Mutating a minibinder against a FeoB-type G domain-containing protein

The target is a FeoB-type G domain-containing protein from Methanotrichaceae.

Target sequence: MIRAALIGNPNVGKTEIFNRLTGLSQRVGNFPGVTVEKKAGRMIHRGQEVEVVDLPGTYSLTAHALDELVARDYIVMERPDVIVDIVDGTNLERNLYLTLLLLEMDANLVVALNRWDMVAARGMKIDVEKLSELLGCPVVQTVAITGEGLEDLKNSIVEVAGQKNAKENRAVQNYGDDIEQLINRVEDVIQKSPAPVEKYPRRWLAIKMLEGDERVMEQTRASLSSPQLAEILSIIEAGEAAIR

Starting binder sequence: DDDDDFFRVEIVFDDDDDEDNVAFDFLLYLLRLLLLLIGGDDDVFPFITSPEFPEVLEAIARPFRKSSFRGVFRFRFVMPLLERALESRRRRR

Folding the sequences together gives this model.
Amino acid sequence: MIRAALIGNPNVGKTEIFNRLTGLSQRVGNFPGVTVEKKAGRMIHRGQEVEVVDLPGTYSLTAHALDELVARDYIVMERPDVIVDIVDGTNLERNLYLTLLLLEMDANLVVALNRWDMVAARGMKIDVEKLSELLGCPVVQTVAITGEGLEDLKNSIVEVAGQKNAKENRAVQNYGDDIEQLINRVEDVIQKSPAPVEKYPRRWLAIKMLEGDERVMEQTRASLSSPQLAEILSIIEAGEAAIR
Amino acid sequence: DDDDDFFRVEIVFDDDDDEDNVAFDFLLYLLRLLLLLIGGDDDVFPFITSPEFPEVLEAIARPFRKSSFRGVFRFRFVMPLLERALESRRRRR
Repeated sequence: MIRAALIGNPNVGKTEIFNRLTGLSQRVGNFPGVTVEKKAGRMIHRGQEVEVVDLPGTYSLTAHALDELVARDYIVMERPDVIVDIVDGTNLERNLYLTLLLLEMDANLVVALNRWDMVAARGMKIDVEKLSELLGCPVVQTVAITGEGLEDLKNSIVEVAGQKNAKENRAVQNYGDDIEQLINRVEDVIQKSPAPVEKYPRRWLAIKMLEGDERVMEQTRASLSSPQLAEILSIIEAGEAAIR
Repeated sequence: DDDDDFFRVEIVFDDDDDEDNVAFDFLLYLLRLLLLLIGGDDDVFPFITSPEFPEVLEAIARPFRKSSFRGVFRFRFVMPLLERALESRRRRR
């Protein structure tokens, strides 16, 4: 069964798309360990069964807010087969910020370029093919309120989910030799600790620790010894001095 | 003349601005350039390929380098996308 997750900024039409994809097959609960509502449903498309999870609306994945933490943790730990990024085509610049963060996380992405009727009505010109090429993922024009483009969206969901194993060795983002050396040093310290740091990808943890991510530091404190934490903090401090 | 004002976006740093706000504004600026490139804007390509652009980029990036690794990771992720968009434009005559 294919696992898909919907994400997007608040008020981009994500709820309407979720409802049109899942129809009457919706279930409501909470994400594990928190009181954030989780909506999930199913769709069947061309004989493929797809579970669809509705992630909280967010502008960023920095995890300053609970909804951001929930969305980020789901993507990183549950590893859905495909992420559907709902983008308001009339506010593309603002919406693509989240899109870039998702690409940085190496997500298997499909972009639903929503409110396409309004894009056309306003005379806005968006080269969808070039955007798709640049992002390295399908971009599908949708009008959530009418259902236009949703069949193409479903096709893309199934297609991208099917490509997962064929492209499993995709290139990891390289930030340059200086930064990569810092990431490797933090990774070396982390790999000496068995759990619960093992529930996150080690490279991702190293990057978040370098960023000073408060949630990651809180979640991993019990798993790191005092010498390990001190060594990581020393690497961060030296790295901050070196980058400026 | 008014179009030139866009490319010379003044990133104003208030006394109360923190490093995350500075990093966010810088990345939005880069996203605007990227979107103009893929949209075929006639003015953005000459601006980005001009001898002045590295100096403009450095001036905007300098406060960003003081802020945090978060800004550095975002910058180094977006810049290759911008370079790829520029290469695509050069191949079209």

All structures and effects described here are computed predictions, and none has been checked by experiment.

The first mutant, F69E, ranks far worse than the starting sequence. In helix 4 of the binder, F69 rests against target I179, L182, L210, G239, E240 and I243. With glutamate there, the binder can no longer be placed reliably. The likely cost is putting a negative charge into a mostly hydrophobic site that already has an acid at its edge. The starting sequence remains the parent sequence.

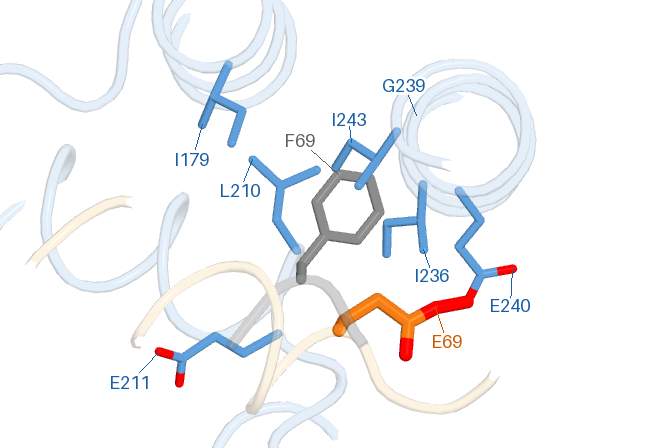
Binder F69E near target I179, L210, E240 and I243, with the old side chain in gray, the new one in orange and target residues in blue. Dashes in these pictures mark polar contacts in a single prediction; the text follows the consensus of the predictions, so the two can differ.

L34F leaves predicted affinity about the same. The binder's leucine, in helix 1, touches target L134, and phenylalanine also reaches target L131. This hydrophobic patch seems to have room for a ring without rewarding it, and the mutation is not kept.

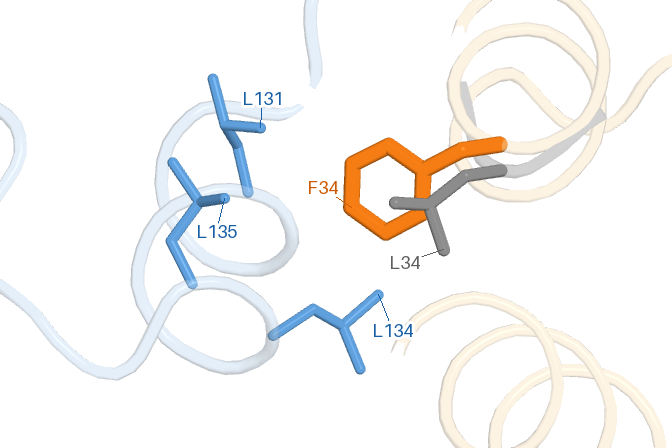
Binder L34F beside target L131, L134 and L135.

F69L+R70A+F77W, all in helix 4, ranks level with the parent sequence and is set aside. Binder L69 still meets target L210, G239, E240 and I243 but loses I179 and L182. A70 touches target E211, as the arginine does. W77 keeps the phenylalanine's contacts with target L100, L103, E104 and Q173 and adds Y175. Preserving hydrophobic character at 69 and a ring at 77 appears tolerable, although gains and losses could be cancelling.

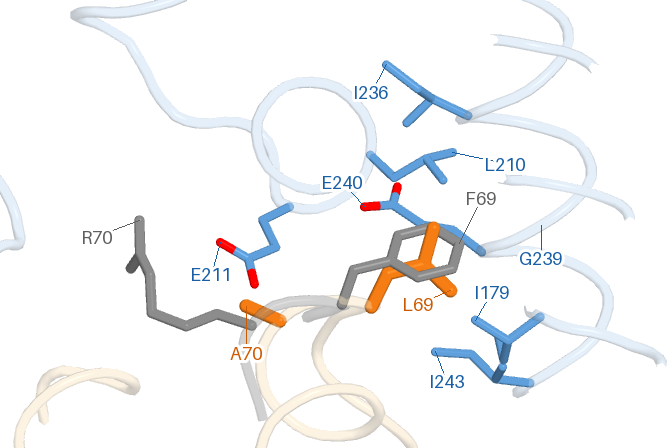
Binder F69L and R70A with target I179, L210, E211 and I243.

With S68E+R70L+F77N, predicted affinity falls sharply. In the parent sequence, loop residue S68 grazes target I243, R70 lies against target E211, and F77 covers target L100 and L103. The mutant has no dependable binding arrangement and is dropped. A small polar asparagine is plausibly a poor partner for those leucines, but the other mutations may share the blame.

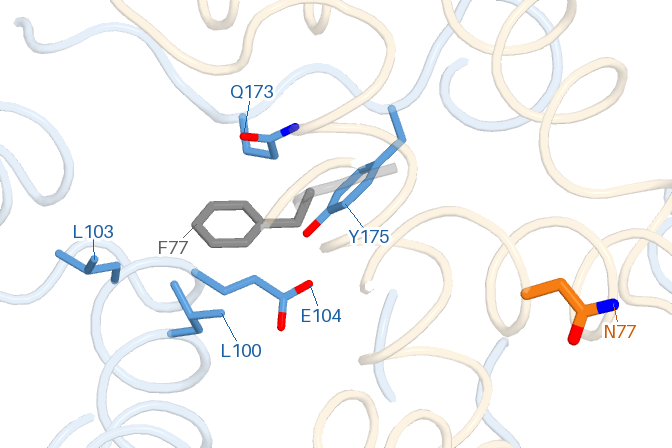
Binder F77N, overlaid on the pose of the parent sequence, with target L100, L103, E104, Q173 and Y175.

D20Q makes no appreciable difference to the ranking. The aspartate in binder helix 1 only brushes target H64, while the longer glutamine settles against it. This contact apparently adds little, and D20 stays.

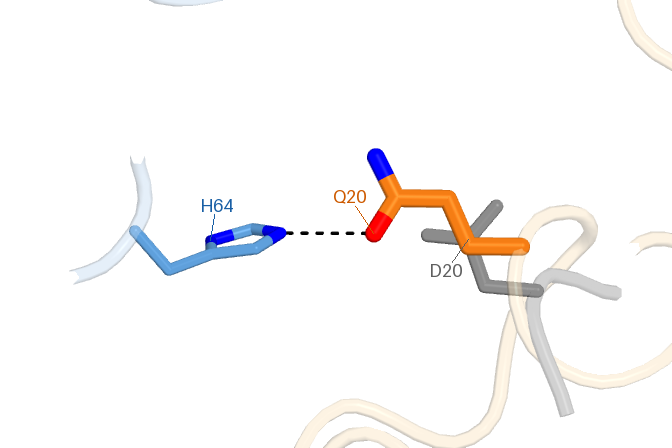
Binder D20Q next to target H64.

L28V+L31Y+R92Y is expected to reduce affinity greatly and is discarded. Before mutation, binder L31 sits among target L96, Y97 and L100, L28 skims target E93 and R94, and R92 in helix 4 lies near the similarly charged target K130. Afterward, the complex is too uncertain to interpret. Tyrosine may be too bulky or polar for position 31, though this mutant does not isolate it.

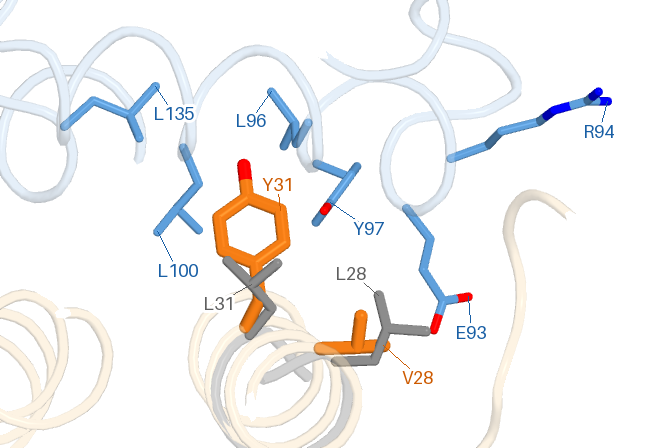
Binder L31Y and L28V with target E93, R94, L96, Y97 and L100.

For D25E+G39A+R74N, predicted affinity rises. In binder helix 1, position 25 has no lasting target contact with either acid, while the added methyl group of A39 meets target K125. In helix 4, R74 touches target L101 and forms salt bridges with target E104 and E211, close to the positive K208. N74 gives all this up, and binder R70 takes over the bridge to E104, along with the proximity to K208. One arginine may serve this site better than two, and alanine generally suits a helix better than glycine, but the contributions cannot be separated. This mutant becomes the parent sequence.

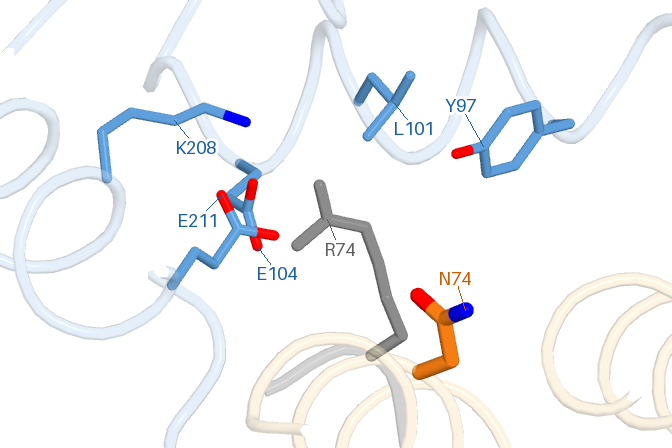
Binder R74N with target Y97, L101, E104, K208 and E211.

R70F+F77M+A85M ranks far worse than the new parent sequence. Binder F70 touches target T62 in place of the arginine's salt bridges to target E104 and E211. M77 retains only target L100, losing L103, Q173 and Y175. Farther along helix 4, M85 reaches target K130 and L134, where alanine scarcely meets L134. The lost charge pairing and ring contacts probably outweigh that addition, and none of the mutations is kept.

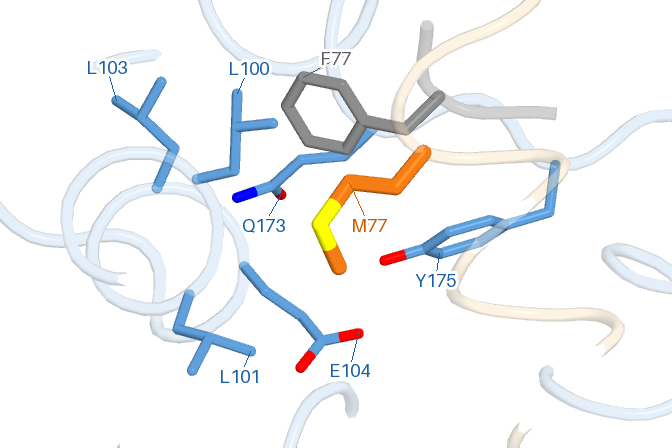
Binder F77M with target L100, L103, Q173 and Y175.

Predicted affinity decreases with L31I, so leucine stays. Binder L31 now contacts target E93 and L100, and isoleucine adds target L96 and Y97. Elsewhere, however, binder A39 leaves target K125 and R70 loses its bridge to target E104. Branching next to the backbone may alter how helix 1 sits, so a side chain that touches more residues can still cost the interface overall.

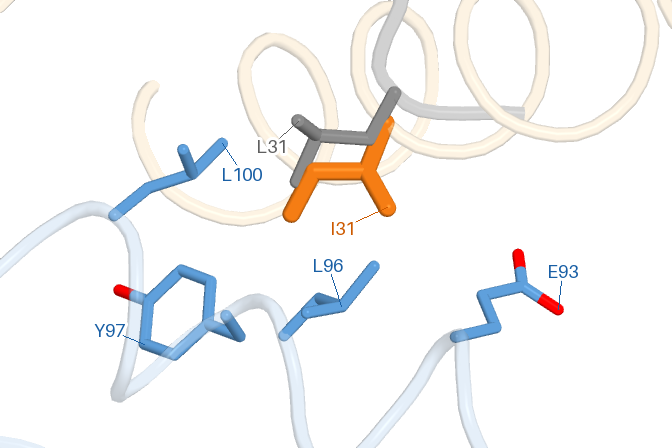
Binder L31I among target E93, L96, Y97 and L100.

I38E+R70K+R84I brings a steep fall in predicted affinity and is rejected. In the parent sequence, I38 in helix 1 leans on target K130 and L131, R70 pairs with target E104 and E211, and R84 in helix 4 touches target L134 and hydrogen bonds to the backbone of target E133. No trustworthy placement emerges for the mutant. A charge against target L131 is one plausible cause, though all three mutations alter contacting residues.

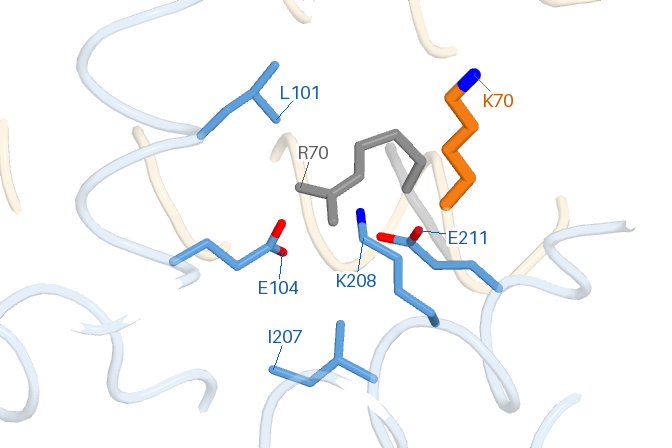
Binder R70K with target E104, I207, K208 and E211.

I38E+A39P+R76Y also ranks far worse. Binder E38 leaves target K130 and L131 for a glancing contact with G123, and P39 loses target K125. Y76 stays against target Y175 and makes a backbone hydrogen bond with target Q173, but lacks the arginine's salt bridge to target D178 and its hydrogen bond to the Y175 backbone. The whole binder shifts, taking L27 off target Y97 and L35 off target L92. Proline may distort helix 1, compounding the lost hydrophobic and ionic contacts. The parent sequence is unchanged.

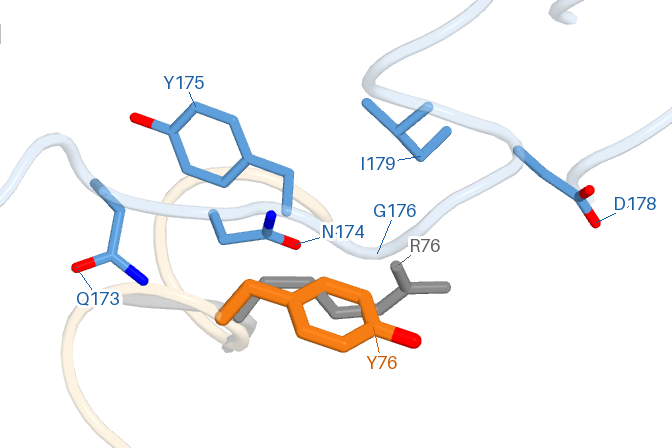
Binder R76Y with target Q173, Y175, D178 and I179.

S67A is expected to enhance affinity and is carried forward. Neither serine nor alanine at this binder loop position stays in touch with the target. Elsewhere, binder L34 and I38 both gain contact with target L134. An indirect effect on the binder's shape is possible, but the local contacts do not explain the gain.

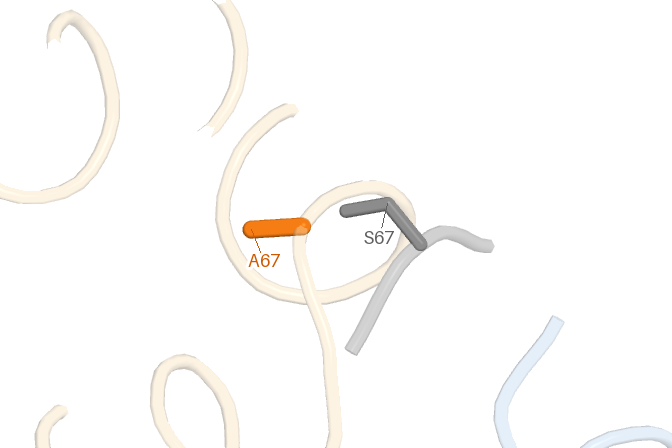
Binder S67A, with no target residue near enough to draw.

I38L ranks worse than the updated parent sequence and is not retained. Both isomers contact target K130, L131 and L134, and L38 adds a hydrogen bond between its backbone and that of target D127. Binder L34 loses target L134, while binder L81 gains it. The contacts give no clear cause, though the shape of isoleucine may fit this patch better.

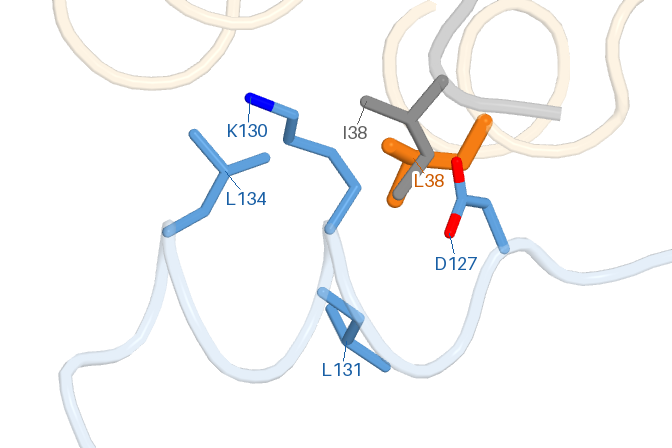
Binder I38L with target D127, K130, L131 and L134.

With L34M+R84E, predicted affinity increases. Both binder positions touch target L134 before and after, one from helix 1 and the other from helix 4, and binder F77 gains contact with target E104. Flexible methionine may fit the leucine more comfortably, and glutamate may offset the binder's arginine-rich tail, but the nearly unchanged contacts establish neither idea. Both mutations enter the parent sequence.

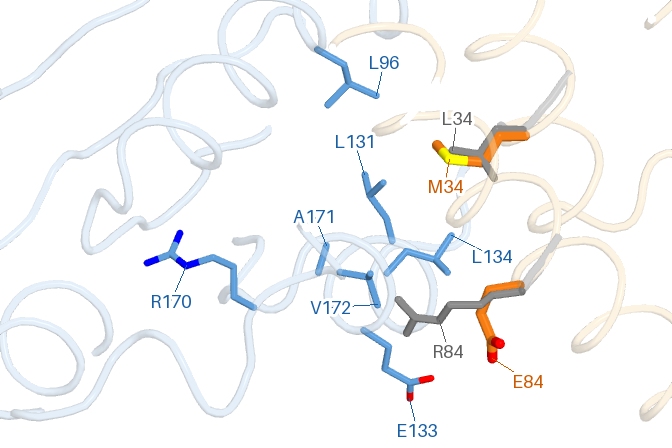
Binder R84E and L34M with target L96, L131, E133, L134 and R170.

R32E+N74M lowers predicted affinity by a wide margin and is dropped. R32 in binder helix 1 lies against target E93, so glutamate there brings two negative charges together. M74 gains contact with target L101, whereas asparagine only grazes target Y97. Repulsion at E93 is a reasonable explanation, although restoring a long side chain at 74 could also contribute.

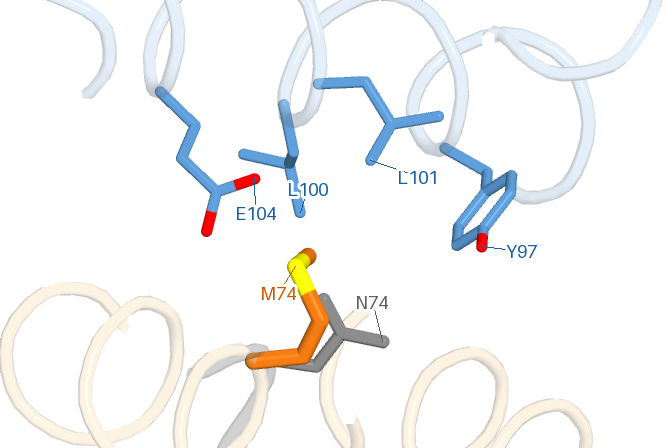
Binder N74M with target Y97, L100, L101 and E104.

D3G+F24Y ranks worse, and the parent sequence stands. Binder loop position 3 makes no consistent target contact in either form. In helix 1, Y24 keeps the phenylalanine's contact with target Y97 and adds a hydrogen bond to target R94. The contacts do not account for the decline. The new bond may not repay the cost of removing water from the hydroxyl, or glycine may loosen the binder.

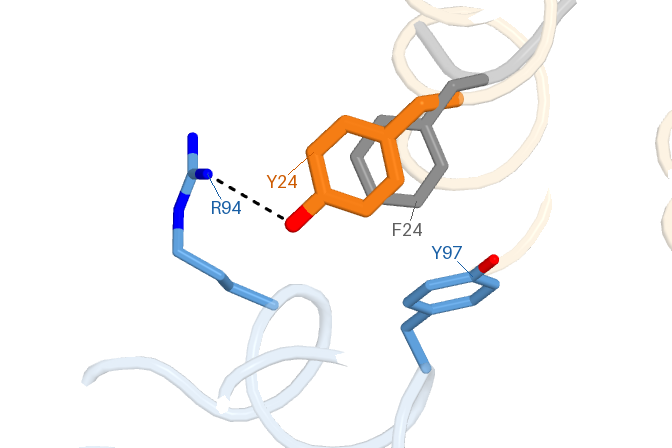
Binder F24Y beside target R94 and Y97.

For L31M+R76M+L81V, predicted affinity falls greatly. In the parent sequence, L31 meets target E93 and L100, R76 engages target Y175 and D178, and L81 in helix 4 lightly touches target L100 and L134. The mutant's position on the target is unresolved, and it is not kept. Methionine cannot supply the arginine's salt bridge, a plausible cost alongside the two altered hydrophobic side chains.

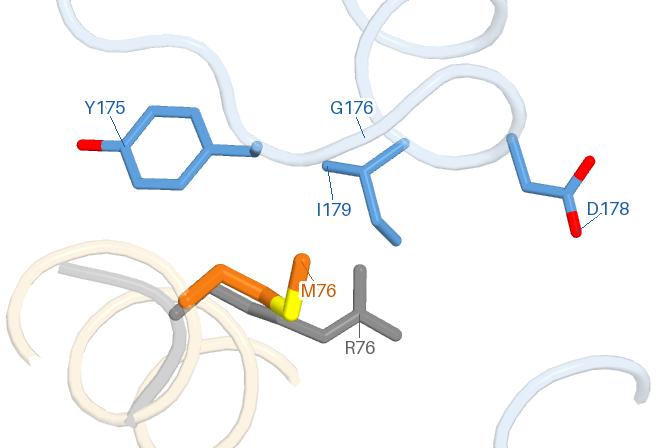
Binder R76M with target Y175, G176, D178 and I179.

The best design overall is the last parent sequence, carrying D25E+L34M+G39A+S67A+R74N+R84E. It ranks far better than the starting sequence, and its interface is predicted with confidence.

Final binder sequence: DDDDDFFRVEIVFDDDDDEDNVAFEFLLYLLRLMLLLIAGDDDVFPFITSPEFPEVLEAIARPFRKASFRGVFNFRFVMPLLEEALESRRRRR

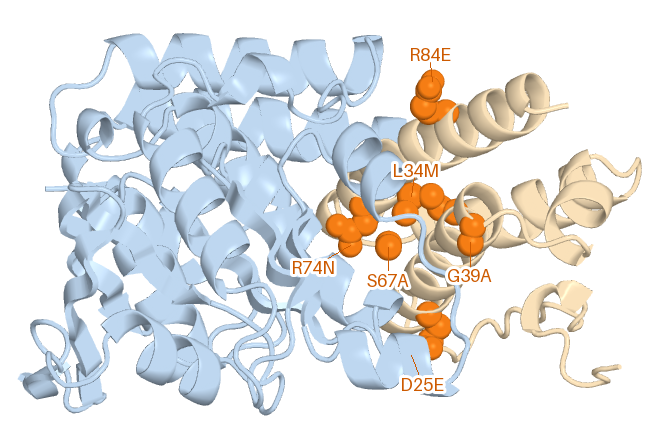
The final complex, with the target in pale blue, the binder in pale orange and side chains that differ from the start as orange spheres.

The predictions favor a binder that presents hydrophobic faces on two helices. On helix 1, F24 and L27 meet target Y97, L31 and L35 cover the region of target L92, L96 and L100, and M34 and I38 gather around target L134. Shape matters here, since single mutations favor leucine over isoleucine at 31 and the reverse at 38. On helix 4, F69, V72 and F73 cover the site formed by target I179, I207, L210 and I243, while F77 spans target L100, L103 and Y175. Position 69 appears to need a hydrophobic side chain and position 77 an aromatic one.

Around these faces, the predictions favor arginines next to the target's acids: binder R32 by E93, R70 by E104 and E211, and R76 by D178. That evidence comes from combined mutations, as does the support for binder E25, M34, A39, N74 and E84, whereas A67 improves the ranking on its own. The predictions argue against glutamate at binder position 69 and, less directly, against acids at 32 or 38, proline at 39 and loss of the ring at 77. An extra contact or hydrogen bond is not by itself a sign of higher predicted affinity.